Target, a PASTA domain-containing protein from Bacillota (possibly a single domain of it): MDDIIDGLPETTNGKGVARNFESTGDFEQTIRDFDALNPIDVKEIQTKYGSGKVGKLSDGTTVVARPGSTTGGATLEIRVSNRKVYKIRY

Starting nanobody: QLQLVESGGGLVQAGGSMRLSCAASGFIADYDVGWHRQAPGKQRELVAKIELAYTSYDDSVKGRFTISRDNTKNTVYLQMNSLKVEDTAVYYCAAIDFDGDRNKEYWGQGTQVTVSS

Here is the predicted structure of the unmutated complex.
């Protein structure tokens, strides 16, 4: 987890539970970064922005790749818990 | 703002079955959804949840309760079988939207389930 955010600028606005980071690319890059986390039990999900993926890491962390978000772009979401969430915005 | 309304509660004999429904006022296919319960004098506890595509249950209800979701109806269900007196509680539907900068939690008003011996 820390490796995927290493070197990315943080853009967290301070009002939410999520830490936000910026990366470059599109949904294809989002999927490549999702795959690089080596998630297991990967499933396709329906989102309000189109099809995405969800998977589990060995520590129980949930990872989600979405083609869009309320803020507009593709997002890699890393949910350590309901109150510890990292989002990478593409 | 999303609204959740539970229904289907009531009185049931031990060993019986009951299905709870939670109608949402909007799209919930990409929310985490779940059922919680609170017995008198006890803290509210998670019973079952659907985390996007992953379903999990409290150990006390495994094999007896089944959570499901009908995304065409924006409705979450809890099928409760082999009910026990200790399942007596107010059952609350919850939904969590992880989109955006903060997780938005939505709760229903609750529906009473009473299991008589």
């Amino acid at each position: 987890m820390d490796d995927i955010i290493d070197g990315l600028p943080e853009t967290t606005n301070g009002k939410g539970v999520a830490r936000n980071f910026e990366s470059t690319g599109d949904f294809e890059q989002t999927i490549r970064d999702f795959d690089a986390l080596n998630p297991i039990d990967v499933k396709e999900i329906q989102t309000k922005y189109g099809s995405g993926k969800v998977g589990k890491l060995s520590d129980g962390t949930t990872v989600v790749a979405r083609p869009g978000s309320t803020t507009g772009g593709a997002t890699l979401e890393i949910r350590v818990s309901n109150r510890k969430v990292y989002k990478i915005r593409y | 703002q999303l609204q959740l309304v539970e229904s289907g509660g009531g009185l049931v004999q031990a060993g019986g079955s009951m299905r709870l429904s939670c109608a949402a006022s909007g799209f919930i296919a990409d929310y985490d959804v779940g059922w919680h319960r609170q017995a008198p004098g006890k803290q509210r506890e998670l019973v079952a949840k659907i985390e996007l595509a992953y379903t999990s249950y409290d150990d006390s209800v495994k094999g007896r309760f089944t959570i499901s979701r009908d995304n065409t109806k924006n409705t979450v269900y809890l099928q409760m079988n082999s009910l026990k007196v200790e399942d007596t509680a107010v059952y609350y539907c919850a939904a969590i939207d992880f989109d955006g900068d903060r997780n938005k939690e939505y709760w229903g008003q609750g529906t009473q389930v009473t299991v008589s011996s």

The site spans several target strands and their neighboring loops. It is rich in basic residues, including Lys48, Lys56, Arg66, Arg79, Lys87 and Arg89, and has a nonpolar patch at Ile45, Val54 and Val64. All structures and outcomes here come from computation, not from measurement.

Each variant is compared with the template, the best design up to that point. Substitutions are always in the binder, and numbering runs sequentially along each chain rather than by an antibody scheme.

What does D30N/D99N do? Binder Asp30 in CDR1 forms salt bridges with target Lys48 and Arg66, while Asp99 in CDR3 pairs with Lys48 and hydrogen-bonds to target Tyr49 and Thr70.

Prediction: The pair is expected to reduce affinity. No reliable binding pose emerges. Removing two negative charges beside a basic surface is a plausible cause, though neither substitution is tested alone.

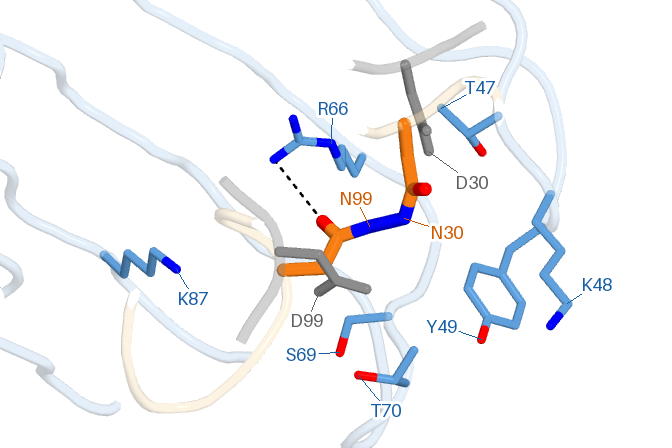
D30N/D99N, with old side chains in gray, new ones in orange, and target residues including Lys48, Arg66 and Thr70 in blue. Throughout, dashed lines are the polar contacts of just the one model drawn; the text counts only contacts that most of the models share.

What about I96L, at a CDR3 isoleucine with no persistent target contact?

Prediction: This is computed to be neutral, and the template stays. Leu96 makes no lasting contact either, and binder Asn103 loses a hydrogen bond to the target's Asn82 backbone at no evident cost.

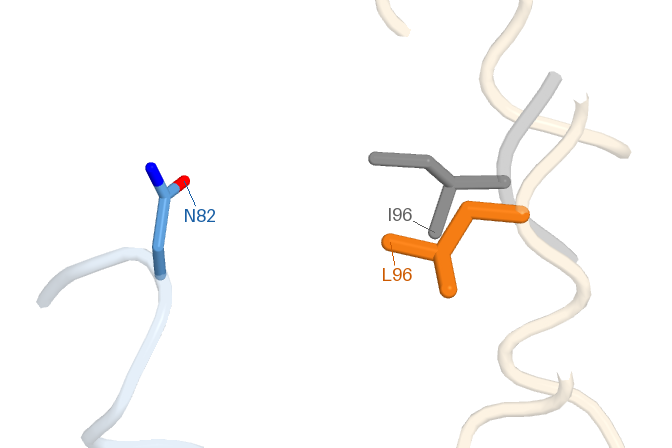
I96L, shown with target Asn82.

How does Y54A/F98V fare? Binder Tyr54 in CDR2 lies against target Asp41, Lys43 and Val54 through Lys56, hydrogen-bonding to the backbone there. Phe98 in CDR3 rests on target Arg79 and Val85.

Prediction: The calculation strongly disfavors it and cannot place the binder with confidence. Shrinking two aromatic residues probably removes much of the packing, in unknown shares.

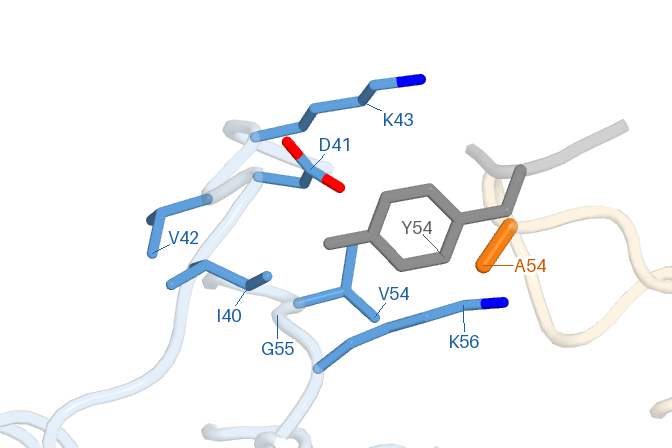
Y54A beside target Asp41, Lys43, Val54, Gly55 and Lys56.

What follows from R102N, where the CDR3 arginine only grazes target Lys15, Gly16 and Val17?

Prediction: Affinity is expected to rise, and R102N enters the template. Asn102 hydrogen-bonds to the target's Gly16 backbone, and binder Asp101 gains a bond to target Asn20. A short, neutral amide may suit this lysine-bearing loop better than a long cation.

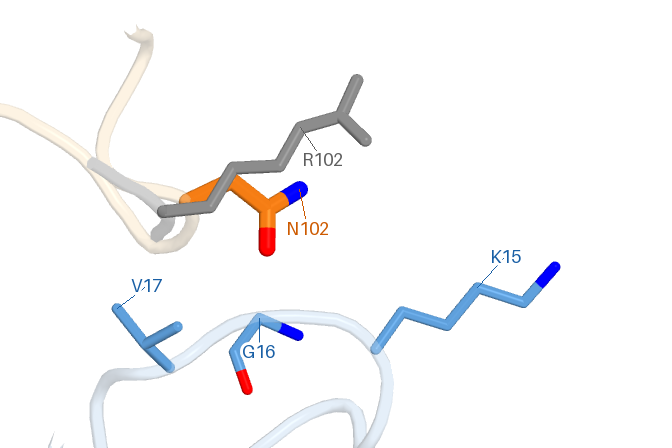
R102N next to target Lys15, Gly16 and Val17.

What does D97E/F98E do in CDR3? Binder Asp97 pairs with target Lys48, and binder Phe98 contacts target Arg79, Asn82 and Val85.

Prediction: It is computed to be highly unfavorable. Glu97 loses the salt bridge, and Glu98 sits near target Glu77. Repulsion between these acids may contribute, even on a mostly basic surface.

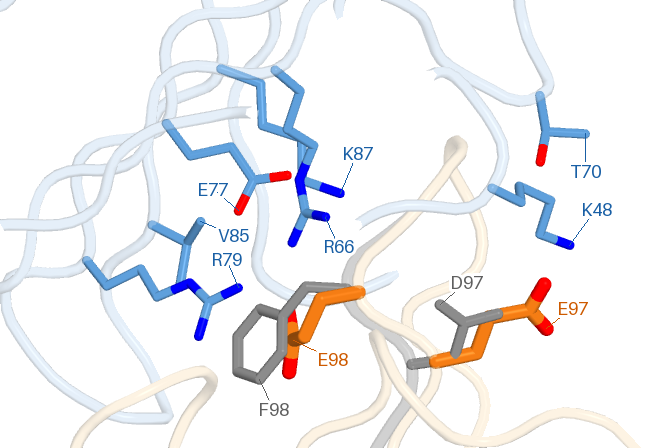
D97E/F98E with target Lys48, Glu77, Arg79 and Val85.

And L52E/G100L? Binder Leu52 in CDR2 covers target Ile45, Val54, Val64 and Arg79, while the backbone of Gly100 in CDR3 bonds to target Lys87.

Prediction: A large loss of affinity is expected, with no dependable pose. A charge on the nonpolar patch, crowding where glycine was, or both could be responsible.

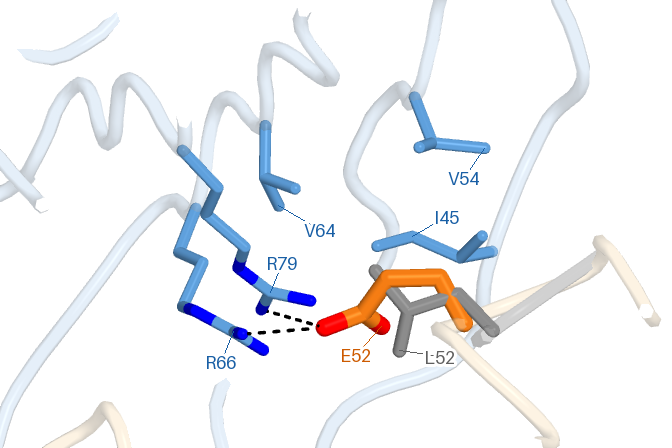
L52E among target Ile45, Val54, Val64 and Arg79.

What happens with D32K/D99S? Binder Asp32 in CDR1 pairs with target Arg79, and binder Asp99 touches target Lys48, Tyr49, Ser69 and Thr70.

Prediction: The variant is predicted to be neutral and is not kept. Lys32 hydrogen-bonds to target Asn82, and the Ser99 backbone to target Lys87. Binder Glu51 takes up the Arg79 salt bridge, perhaps offsetting the losses, which include several contacts of binder Asp30.

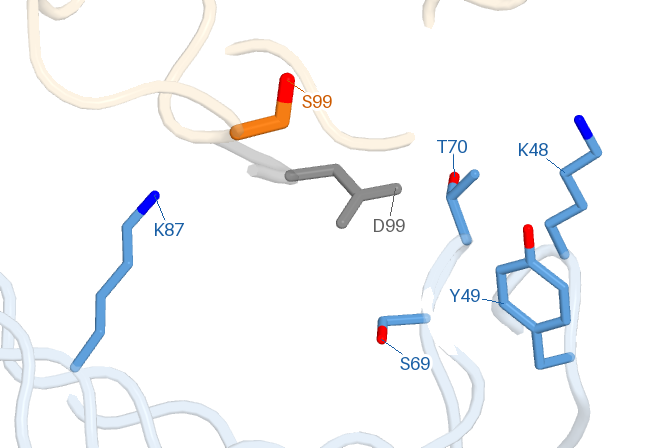
D99S with target Lys48, Tyr49, Thr70 and Lys87.

How does D32Y/D97G compare, replacing the aspartates paired with target Arg79 and Lys48?

Prediction: It is strongly disfavored by the calculation. Tyr32 leans on target Asn82, and Gly97 has no stable contact. Since losing Asp32 is tolerated in the previous variant, tyrosine's bulk or the change at 97 seems the likelier cause.

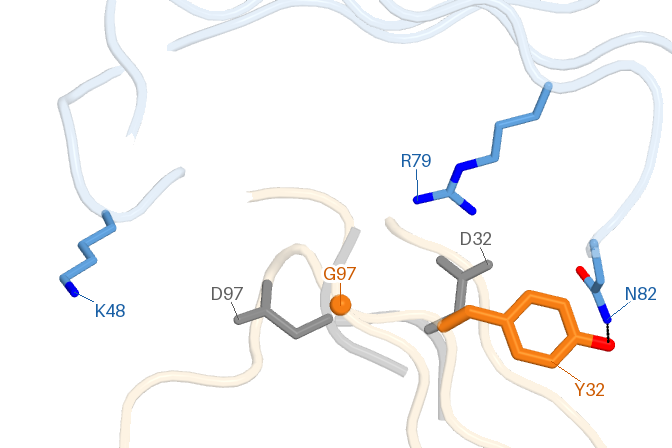
D32Y/D97G near target Lys48, Arg79 and Asn82.

What about D99H alone, at the aspartate hydrogen-bonded to target Tyr49 and Thr70?

Prediction: Modelled affinity is about the same, so the template stands. His99 lies against target Thr47, Lys48 and Tyr49 and bonds to Thr70 through its backbone. This position apparently does not require a negative charge.

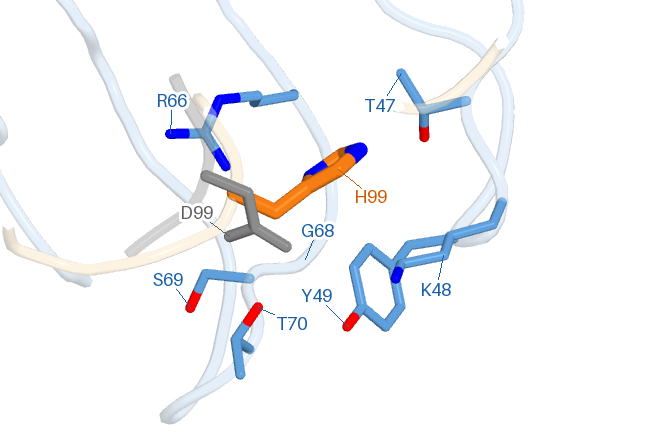
D99H with target Thr47, Lys48, Tyr49 and Thr70.

What does Y31V do, where the CDR1 tyrosine just brushes target Lys48?

Prediction: It is computed to be favorable and joins R102N in the template. Val31 has no persistent target contact, while binder Asn102 gains a bond to the target's Asn13 backbone. The contacts do not clearly explain the gain.

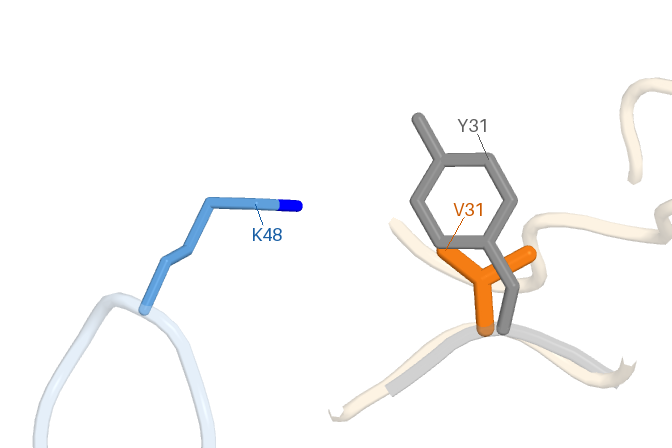
Y31V beside target Lys48.

How does D99L/N103L fare? Binder Asp99 engages target Lys48, Tyr49, Ser69 and Thr70, and Asn103 in CDR3 bonds to the target's Asn82 backbone.

Prediction: The pair is predicted to be deleterious. Leu99 contacts target Lys48 and Arg66, and Leu103 meets target Val17. This packing may not repay the lost polar bonds, including those to Thr70 and Asn82.

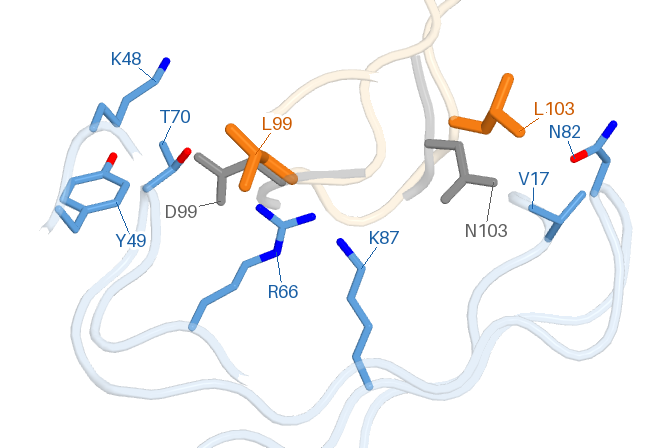
D99L/N103L with target Val17, Lys48, Arg66, Thr70 and Asn82.

What follows from D30E? Binder Asp30 rests on target Thr47, bonds to the Lys48 backbone, and pairs with Lys48 and Arg66.

Prediction: It is expected to reduce affinity sharply. Glu30 keeps the Arg66 salt bridge but loses both polar links to Lys48. With charge unchanged, side-chain length appears to matter.

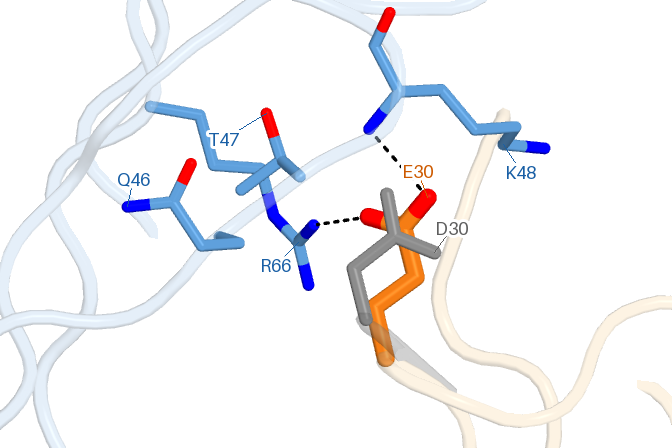
D30E near target Thr47, Lys48 and Arg66.

And F27Y/D30I, which changes that same aspartate along with the CDR1 phenylalanine lying on target Gln46, Thr47 and Lys48?

Prediction: The calculation finds it very unfavorable. Tyr27 still meets Thr47 and Lys48, while Ile30 touches target Thr47 and Arg66 without polar bonds. Their loss is a likely cause, though Tyr27 may contribute.

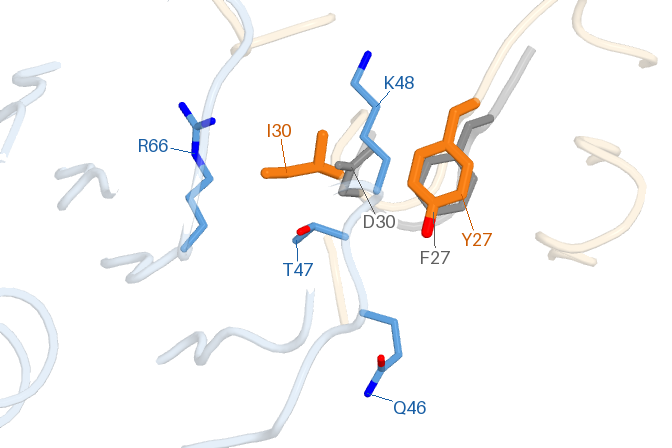
F27Y/D30I with target Gln46, Thr47, Lys48 and Arg66.

What happens with Y54L, where the tyrosine bonds to the backbone of target Asp41, Val54 and Gly55?

Prediction: Computed affinity falls steeply. Leu54 retains most packing partners but none of those hydrogen bonds, suggesting that hydrophobic contact cannot replace the ring and its hydroxyl.

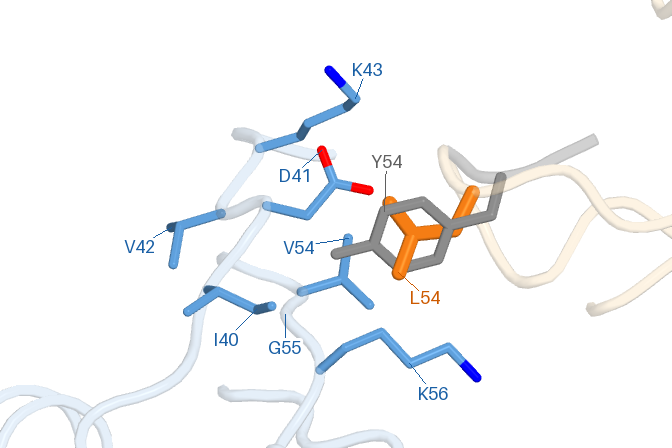
Y54L against target Asp41, Lys43, Val54, Gly55 and Lys56.

What does D30S do, at the aspartate engaging target Thr47, Lys48 and Arg66?

Prediction: It is predicted to be strongly deleterious. Ser30 keeps only the Thr47 contact. Like glutamate and isoleucine, it misses the Lys48 backbone, which hints that aspartate's exact geometry counts, although D32K/D99S loses that bond without a net penalty.

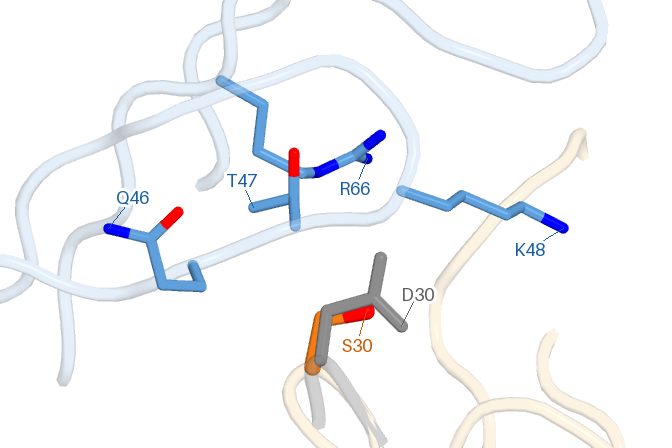
D30S beside target Thr47, Lys48 and Arg66.

How does T55P/D99M compare? Binder Thr55 in CDR2 has no regular target contact, while binder Asp99 pairs with target Lys48 and bonds to Tyr49 and Thr70.

Prediction: The pair is expected to enhance affinity, and both enter the template. Met99 lies against target Thr47, Tyr49 and Arg66 and bonds to Thr70 backbone to backbone. Binder Phe98 and Asn103 gain hydrogen bonds to target Arg66 and Lys87, respectively. Flexible methionine may fit well here, and Pro55, still out of contact, may stiffen CDR2, but their effects cannot be separated.

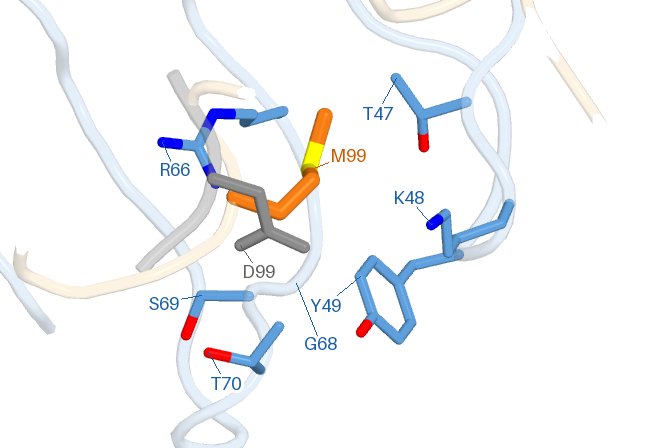
D99M among target Thr47, Tyr49, Arg66 and Thr70.

What about A53Y, at the CDR2 alanine touching target Lys43?

Prediction: The calculation disfavors it. Tyr53 adds contact with target Ile45, but binder Leu52 loses target Val64, so the larger ring may unseat its neighbor.

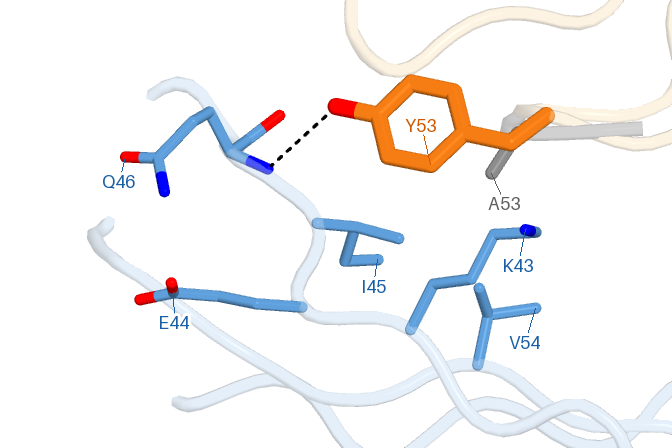
A53Y with target Lys43, Ile45 and Val54.

The best design carries Y31V/T55P/D99M/R102N and is predicted to be far better than the start, with a confidently modelled interface: QLQLVESGGGLVQAGGSMRLSCAASGFIADVDVGWHRQAPGKQRELVAKIELAYPSYDDSVKGRFTISRDNTKNTVYLQMNSLKVEDTAVYYCAAIDFMGDNNKEYWGQGTQVTVSS

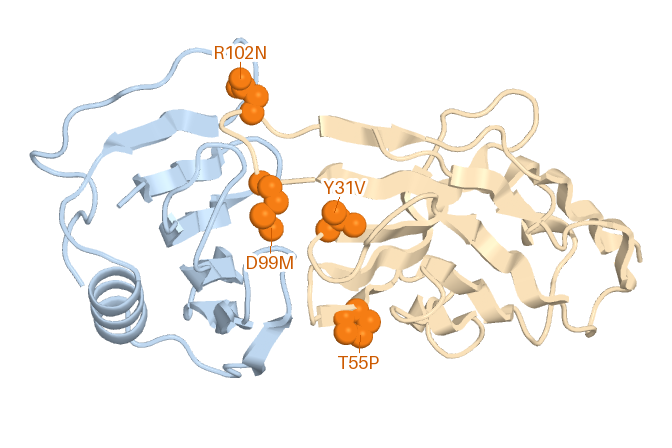
The final complex, with the target in pale blue, the binder in pale orange, and the Y31V/T55P/D99M/R102N side chains as orange spheres.

What does this target want from a binder? The predictions most clearly favor keeping binder Asp30 at the target's Lys48 loop and binder Tyr54 against the backbone of target Asp41, Val54 and Gly55. Binder Leu52 on the nonpolar patch, Asp97, aromatic Phe98 and Gly100 also seem worth keeping, though the evidence comes only from paired substitutions. Binder Asp32, Glu51 and Asp101 supply salt bridges in the final model.

Elsewhere on the binder, the calculation favors asparagine at 102, valine at 31, and proline at 55 together with methionine at 99, a position that need not be acidic. It argues against glutamate or serine at 30, leucine at 54 and a bulky ring at 53. More tentatively, it warns against adding acids at 52 or 98, where they would face nonpolar residues or target Glu77 despite the site's overall positive charge.